Biochemist: The target is an SH3b domain-containing protein from Desulfobacter hydrogenophilus: MVVAPPTLIAAQQNNELRTVTCKGEVAVAADTLNVRSGPGMAFKVTNLAYKGENLKIYQESDGWIYVELPSGKLGWVDKKFTRNIDQSPVG

The starting binder is this nanobody: QVQLVESGGGLVQAGGTLKLSCAASGSTDDILEMAWYRQAPGKQRELVASIVNDGPRRYADSVKGRFTISKDNAENTLYLRMNSLKPEDTAVYYCKAIGVYDNDPVDYWGQGTQVTVSS

Predicted complex (target, then binder):
Amino acid sequence: MVVAPPTLIAAQQNNELRTVTCKGEVAVAADTLNVRSGPGMAFKVTNLAYKGENLKIYQESDGWIYVELPSGKLGWVDKKFTRNIDQSPVG
Amino acid sequence: QVQLVESGGGLVQAGGTLKLSCAASGSTDDILEMAWYRQAPGKQRELVASIVNDGPRRYADSVKGRFTISKDNAENTLYLRMNSLKPEDTAVYYCKAIGVYDNDPVDYWGQGTQVTVSS
């Protein structure tokens, strides 16, 4: 039995539900990694992720990735502080 | 800003128990993580235990099974229950919080509380 990849559901402006399928995983490479409300240093840190934690990737924007933490929390992290793992299909 | 005040330290015999408290006040809604650190004479400050909202608790190997970290979110108070204390646990224990100020994480430290374990 093939298990479907994790899916994130997000609301759309036109009342159409939209899903985003997990595009792979990365591991946190830094000792701690800021998780932000948006893709950039100007966005508020809302959570922290820790070295070795696996993050599911849903979107990428200009060096930032939208991820799900093991806790289920969502946010943006700087991709340069992550490392690829076997299930990172992007690229 | 966040202020941290530790209490509960003291002199205890080996094998004994202490419970440390750290009361947080100020902008406590922005706290992301809290932790206990300790510094023994002549040593660098080291992590003892940490706790993240909605995340795991972490412990130094030297204290696993003996120390328990917990937090009362209604009182904004961090605890460290220390069982089976050893002379090697003698140190100043510091409370740390990682908060958010101007969108970025900032570290806050308490003044420390002395724990002395006699043999």

Structural biologist: All the structures and outcomes here are computed predictions about the interface, not measurements.

Biochemist: Numbering sequentially along each chain, the binder's Ile98, in CDR3, rests against the target's Leu48. What is the expected affinity change for Ile98→Trp?

Structural biologist: A decrease. The mutant has no reliable predicted pose, so its contacts are unknown. The bulky indole may not fit where isoleucine does.

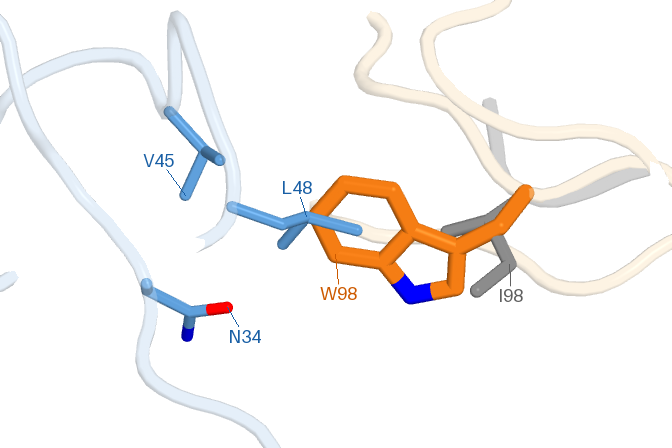
Ile98→Trp overlaid on the earlier pose, with the old side chain gray, the new one orange, and target residues Asn34, Val45 and Leu48 blue. Here and below, any dashes link polar atoms that lie close in one sampled model; the text follows the consensus of the predictions, so the two can differ.

Biochemist: Arg58, in CDR2, lies against the target's Tyr50. Imagine a binder differing only by Arg58→Glu. How would its affinity compare?

Structural biologist: It is predicted to be lower, and the binding geometry becomes uncertain. Arginine's long chain and flat, charged tip suit an aromatic ring, and glutamate probably cannot replace that contact.

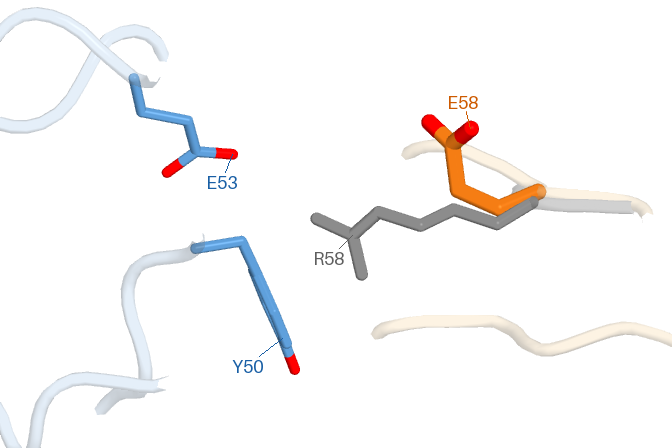
Arg58→Glu overlaid on the earlier pose, near target Tyr50 and Glu53.

Biochemist: At that same contact with Tyr50, does Arg58→Asp retain less affinity than the starting design?

Structural biologist: Yes, it is predicted to retain less, again without a dependable pose. Both acids may lose the ring packing, and their charge may be unwelcome near the target's Glu53.

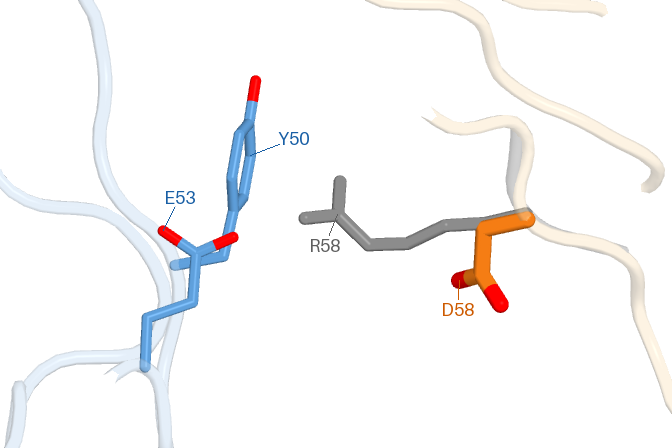
Arg58→Asp overlaid on the earlier pose, near target Tyr50 and Glu53.

Biochemist: Leu32, in CDR1, touches the target's Leu48. True or false: Leu32→Phe would favor binding.

Structural biologist: False; it is expected to disfavor binding. The mutant cannot be placed with confidence. Phenylalanine is also hydrophobic, so the difficulty may be its larger, rigid shape.

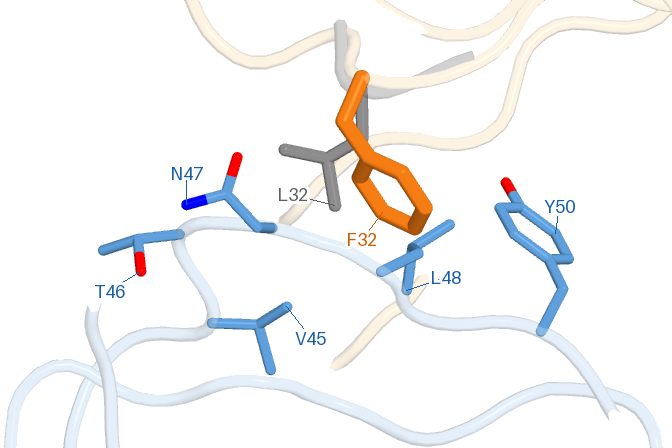
Leu32→Phe overlaid on the earlier pose, beside target Val45, Thr46 and Leu48.

Biochemist: Val52, in CDR2, also sits against the target's Tyr50. Briefly, what is the expected effect of Val52→Asn?

Structural biologist: It is expected to enhance binding, making this mutant the incumbent, the design we build on. Asn52 still lies against Tyr50 and now hydrogen-bonds to it. Tyrosine offers both a ring and a polar hydroxyl, and a small amide seems to suit that combination.

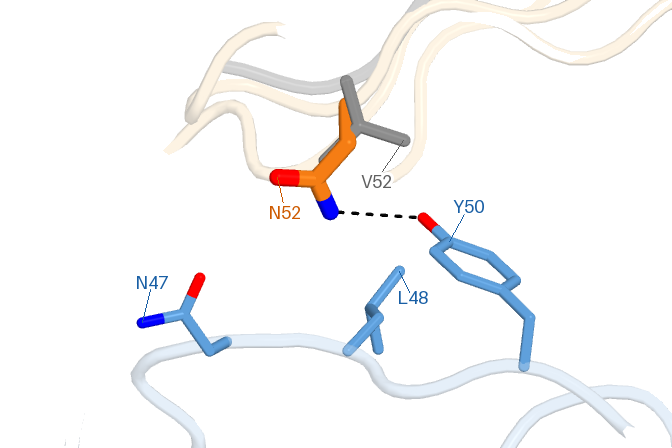
Val52→Asn with target Asn47, Leu48 and Tyr50.

Biochemist: In this incumbent, Pro105 of CDR3 contacts the target's Asn34. Does Pro105→Leu represent an improvement?

Structural biologist: No, a large predicted regression, with no trustworthy pose. Proline restricts the backbone, so replacing it may loosen the loop as well as disturb the local fit.

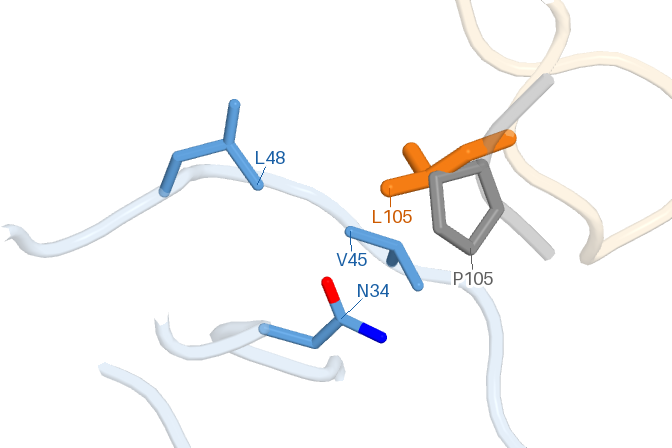
Pro105→Leu with target Asn34, Val45 and Leu48.

Biochemist: Glu33, in CDR1, hydrogen-bonds to the target's Tyr50. What affinity change is expected for Glu33→Leu?

Structural biologist: A large decrease, and no clear binding arrangement emerges. Leucine's side chain cannot accept a hydrogen bond, so losing that link to Tyr50 is a likely cause.

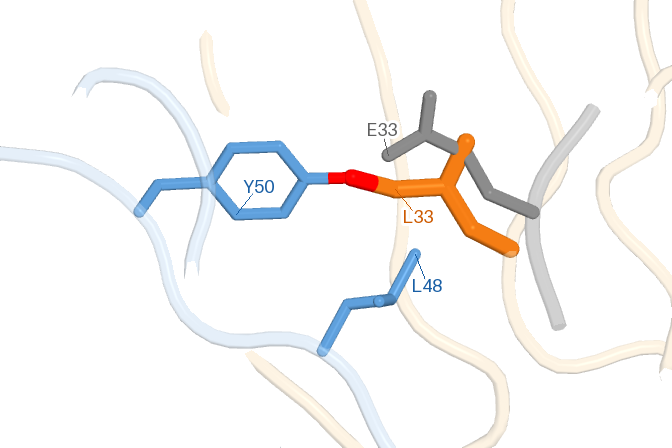
Glu33→Leu with target Leu48 and Tyr50.

Biochemist: The binder's Asn52 both touches and hydrogen-bonds to Tyr50. Suppose only Asn52→Asp separates a mutant from the incumbent. How would its affinity compare?

Structural biologist: The computed affinity is lower, and the pose is unresolved. Aspartate is similar in size but charged, and its side chain cannot donate a hydrogen bond. With asparagine also preferred to valine, the site appears to want a neutral polar group.

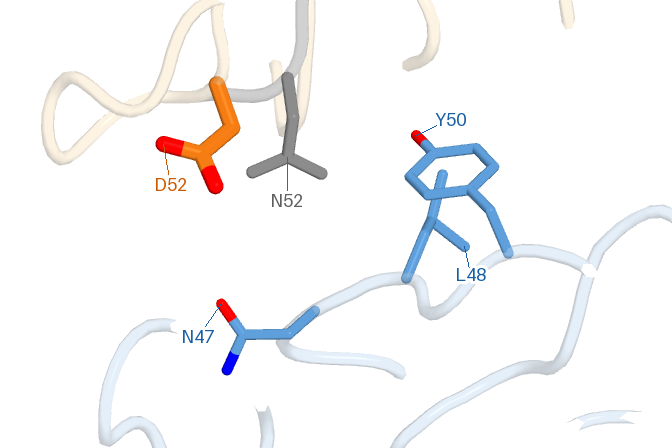
Asn52→Asp with target Asn47, Leu48 and Tyr50.

Biochemist: Asp54, in CDR2, forms a salt bridge with the target's Lys73 in the starting design, but simply rests against it in the incumbent. Does Asp54→Leu retain less affinity?

Structural biologist: No, it is predicted to hold more, and the change is kept. Leu54 contacts the target's Asn47 as well as Lys73. Next door, the binder's Asn53 gains hydrogen bonds to Asn47 and to the backbone of the target's Thr46. Leucine may suit lysine's hydrocarbon stem while settling the loop against the neighboring strand.

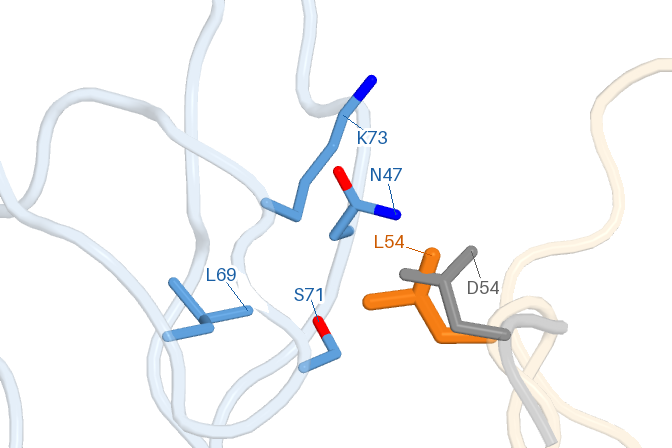
Asp54→Leu with target Asn47, Leu69, Ser71 and Lys73.

Biochemist: Val100, in CDR3, leans on Lys44 in a target loop. True or false: relative to the incumbent, Val100→Met would favor binding.

Structural biologist: False; it is predicted to disfavor binding strongly. There is no dependable pose to explain why, but long, flexible methionine may fit poorly where compact valine sits.

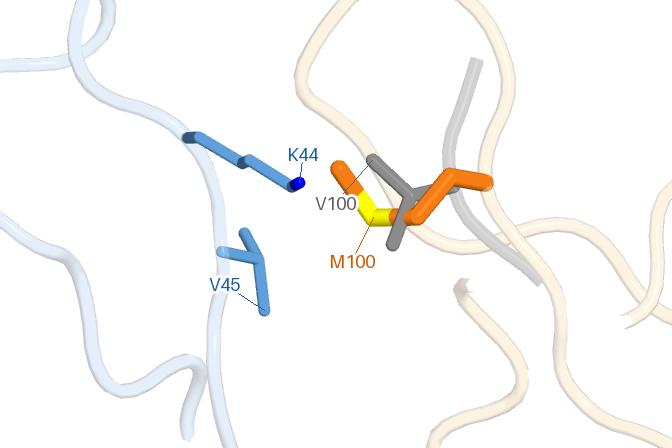
Val100→Met with target Lys44 and Val45.

Biochemist: Back to the binder's Leu54, against Asn47 and Lys73. In short, what should Leu54→Val do?

Structural biologist: It is expected to diminish binding. Val54 still touches Lys73 and picks up the target's Ser71, but loses Asn47. Leucine's reach seems to matter along with its nonpolar character.

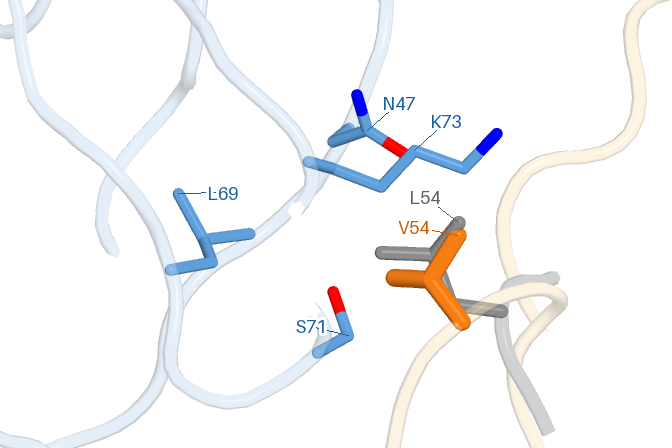
Leu54→Val with target Asn47, Leu69, Ser71 and Lys73.

Biochemist: Asp104, in CDR3, makes a salt bridge with the target's Arg36. Does Asp104→Gly improve binding?

Structural biologist: No, modelled binding is far worse, and the mutant's placement is uncertain. Glycine removes the arginine's charge partner and frees the backbone, and either could contribute.

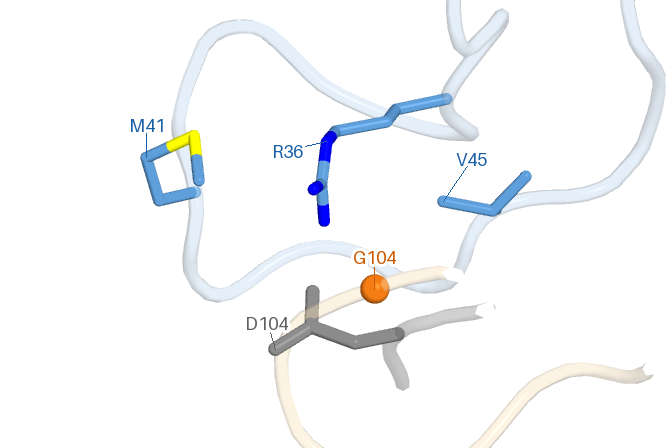
Asp104→Gly overlaid on the earlier pose, near target Arg36, Met41 and Val45.

Biochemist: The binder's Leu32 now nestles against the target's Val45, Thr46 and Leu48. What is the expected affinity change for Leu32→Arg?

Structural biologist: A large decrease, with no convincing pose. Arginine probably forces both charge and extra length into a mostly nonpolar patch. Taken with phenylalanine, this suggests a preference for a medium-sized aliphatic side chain.

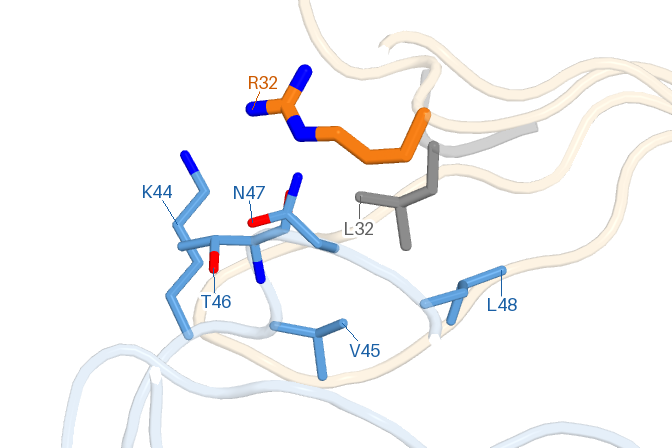
Leu32→Arg overlaid on the earlier pose, beside target Lys44, Val45, Thr46 and Leu48.

Biochemist: Gly99, in CDR3, makes no consistent contact with the target. Picture the incumbent with only Gly99→Ala. How would the two compare?

Structural biologist: Predicted affinity is roughly unchanged, so glycine stays. Ala99 finds no lasting partner either, and the binder's Leu32 loses its contact with Val45. The added methyl seems to offer the target nothing.

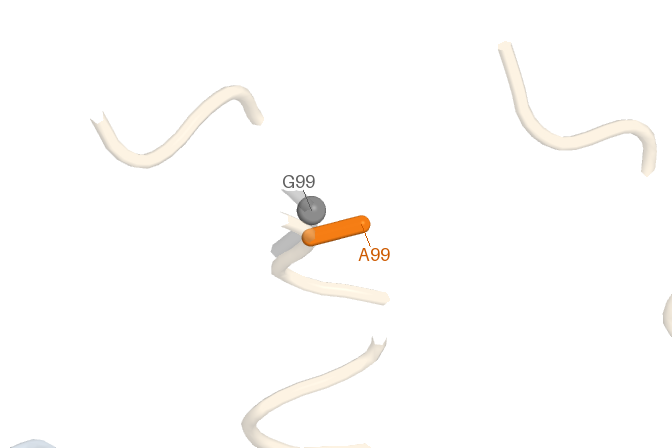
Gly99→Ala, with no target residue close enough to be drawn.

Biochemist: The binder's Glu33 now lies against Tyr50 as well as hydrogen-bonding to it. Does Glu33→Asp retain less affinity than the incumbent?

Structural biologist: Yes, it is predicted to retain less. Asp33 keeps the hydrogen bond but loses the packing. Elsewhere in the binder, Leu54 gains a contact with the target's Ser71, while Asn53 loses its bond to the Thr46 backbone. The shorter acid may shift the binder as it reaches for Tyr50.

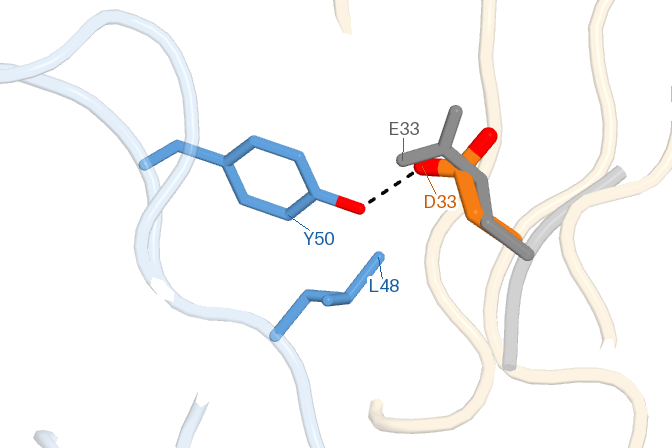
Glu33→Asp with target Leu48 and Tyr50.

Biochemist: Asn103, in CDR3, runs along a target loop. It hydrogen-bonds to the Ala42 backbone, touches Phe43 and Lys44, and pairs backbone to backbone with Val45. True or false: Asn103→Val would favor binding.

Structural biologist: True, according to the prediction, and this becomes the incumbent. Val103 trades the Ala42 hydrogen bond for packing against that residue, and keeps the other contacts. Its branched side chain favors an extended backbone, which may support the pairing with Val45, and it is easier to bury than an amide.

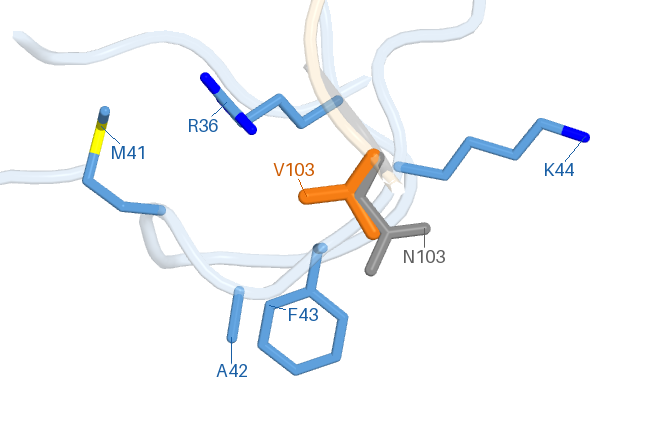
Asn103→Val with target Ala42, Phe43 and Lys44.

Biochemist: Pro56, in CDR2, has no stable contact with the target. What is the expected effect of Pro56→Val?

Structural biologist: It is expected to enhance binding, and it is carried forward. Val56 reaches the target's Tyr50. The binder's Glu33 also gains packing against Leu48, and its Arg58 forms a salt bridge with the target's Asp31. Valine probably adds nonpolar cover for the tyrosine, while removing proline may let the loop adjust.

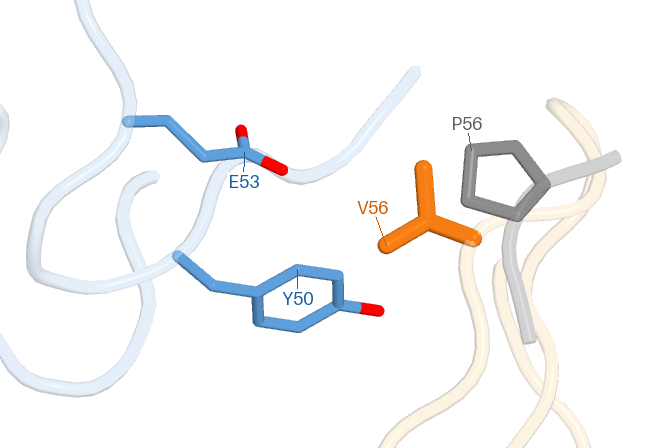
Pro56→Val with target Tyr50 and Glu53.

Biochemist: The binder's Val103 touches Ala42, Phe43 and Lys44, with its backbone bonded to Val45. Is Val103→Gly an improvement?

Structural biologist: No, it is a large predicted regression, and no reliable pose remains. Glycine could in principle keep the backbone bond, but it has no side chain to pack and may leave the loop too mobile.

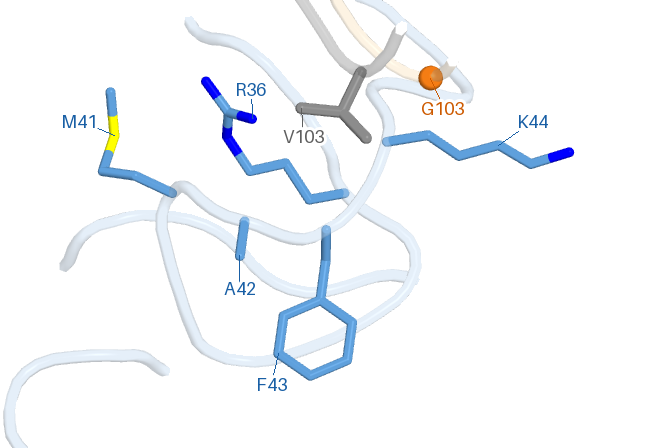
Val103→Gly overlaid on the earlier pose, near target Ala42, Phe43 and Lys44.

Biochemist: Which design comes out best overall?

Structural biologist: The one carrying Val52→Asn/Asp54→Leu/Pro56→Val/Asn103→Val. It is predicted to bind far better than the starting design, and its interface is modelled with confidence.

Its sequence is: QVQLVESGGGLVQAGGTLKLSCAASGSTDDILEMAWYRQAPGKQRELVASINNLGVRRYADSVKGRFTISKDNAENTLYLRMNSLKPEDTAVYYCKAIGVYDVDPVDYWGQGTQVTVSS

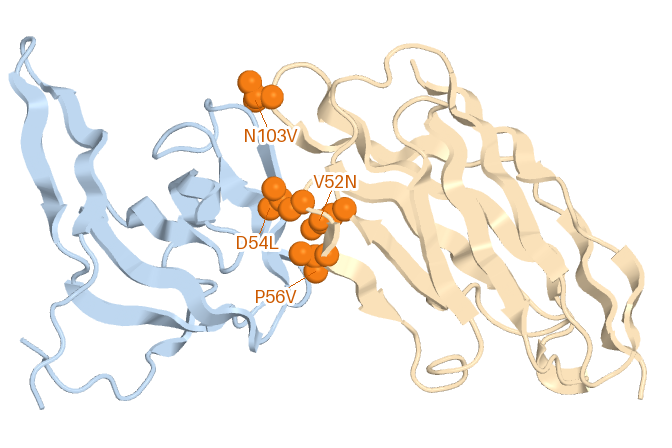
The whole final complex, with the target pale blue, the binder pale orange, and side chains that differ from the start as orange spheres.

Biochemist: So what does this target want from a binder?

Structural biologist: The predictions favor surrounding the target's Tyr50 with both packing and hydrogen bonds. On the binder, that means glutamate's reach at 33, a neutral amide at 52, valine at 56, and arginine at 58, which also pairs with the target's Asp31. They favor leucine at 32 against the target's Val45, Thr46 and Leu48, and leucine at 54 against Asn47 and Lys73, with the binder's Asn53 supplying hydrogen bonds alongside.

In CDR3, they favor compact valines at 100 and 103 along the target loop from Ala42 to Val45, aspartate at 104 opposite Arg36, and proline at 105. Asp30 in CDR1 also forms a salt bridge with the target's Lys44, although no mutant tests its importance.

The predictions argue against bulkier or longer side chains at binder positions 32, 98 and 100, acids at 52 and 58, and a shorter or nonpolar residue at 33. They also disfavor trimming leucine to valine at 54, glycine at 103 or 104, and leucine in place of Pro105.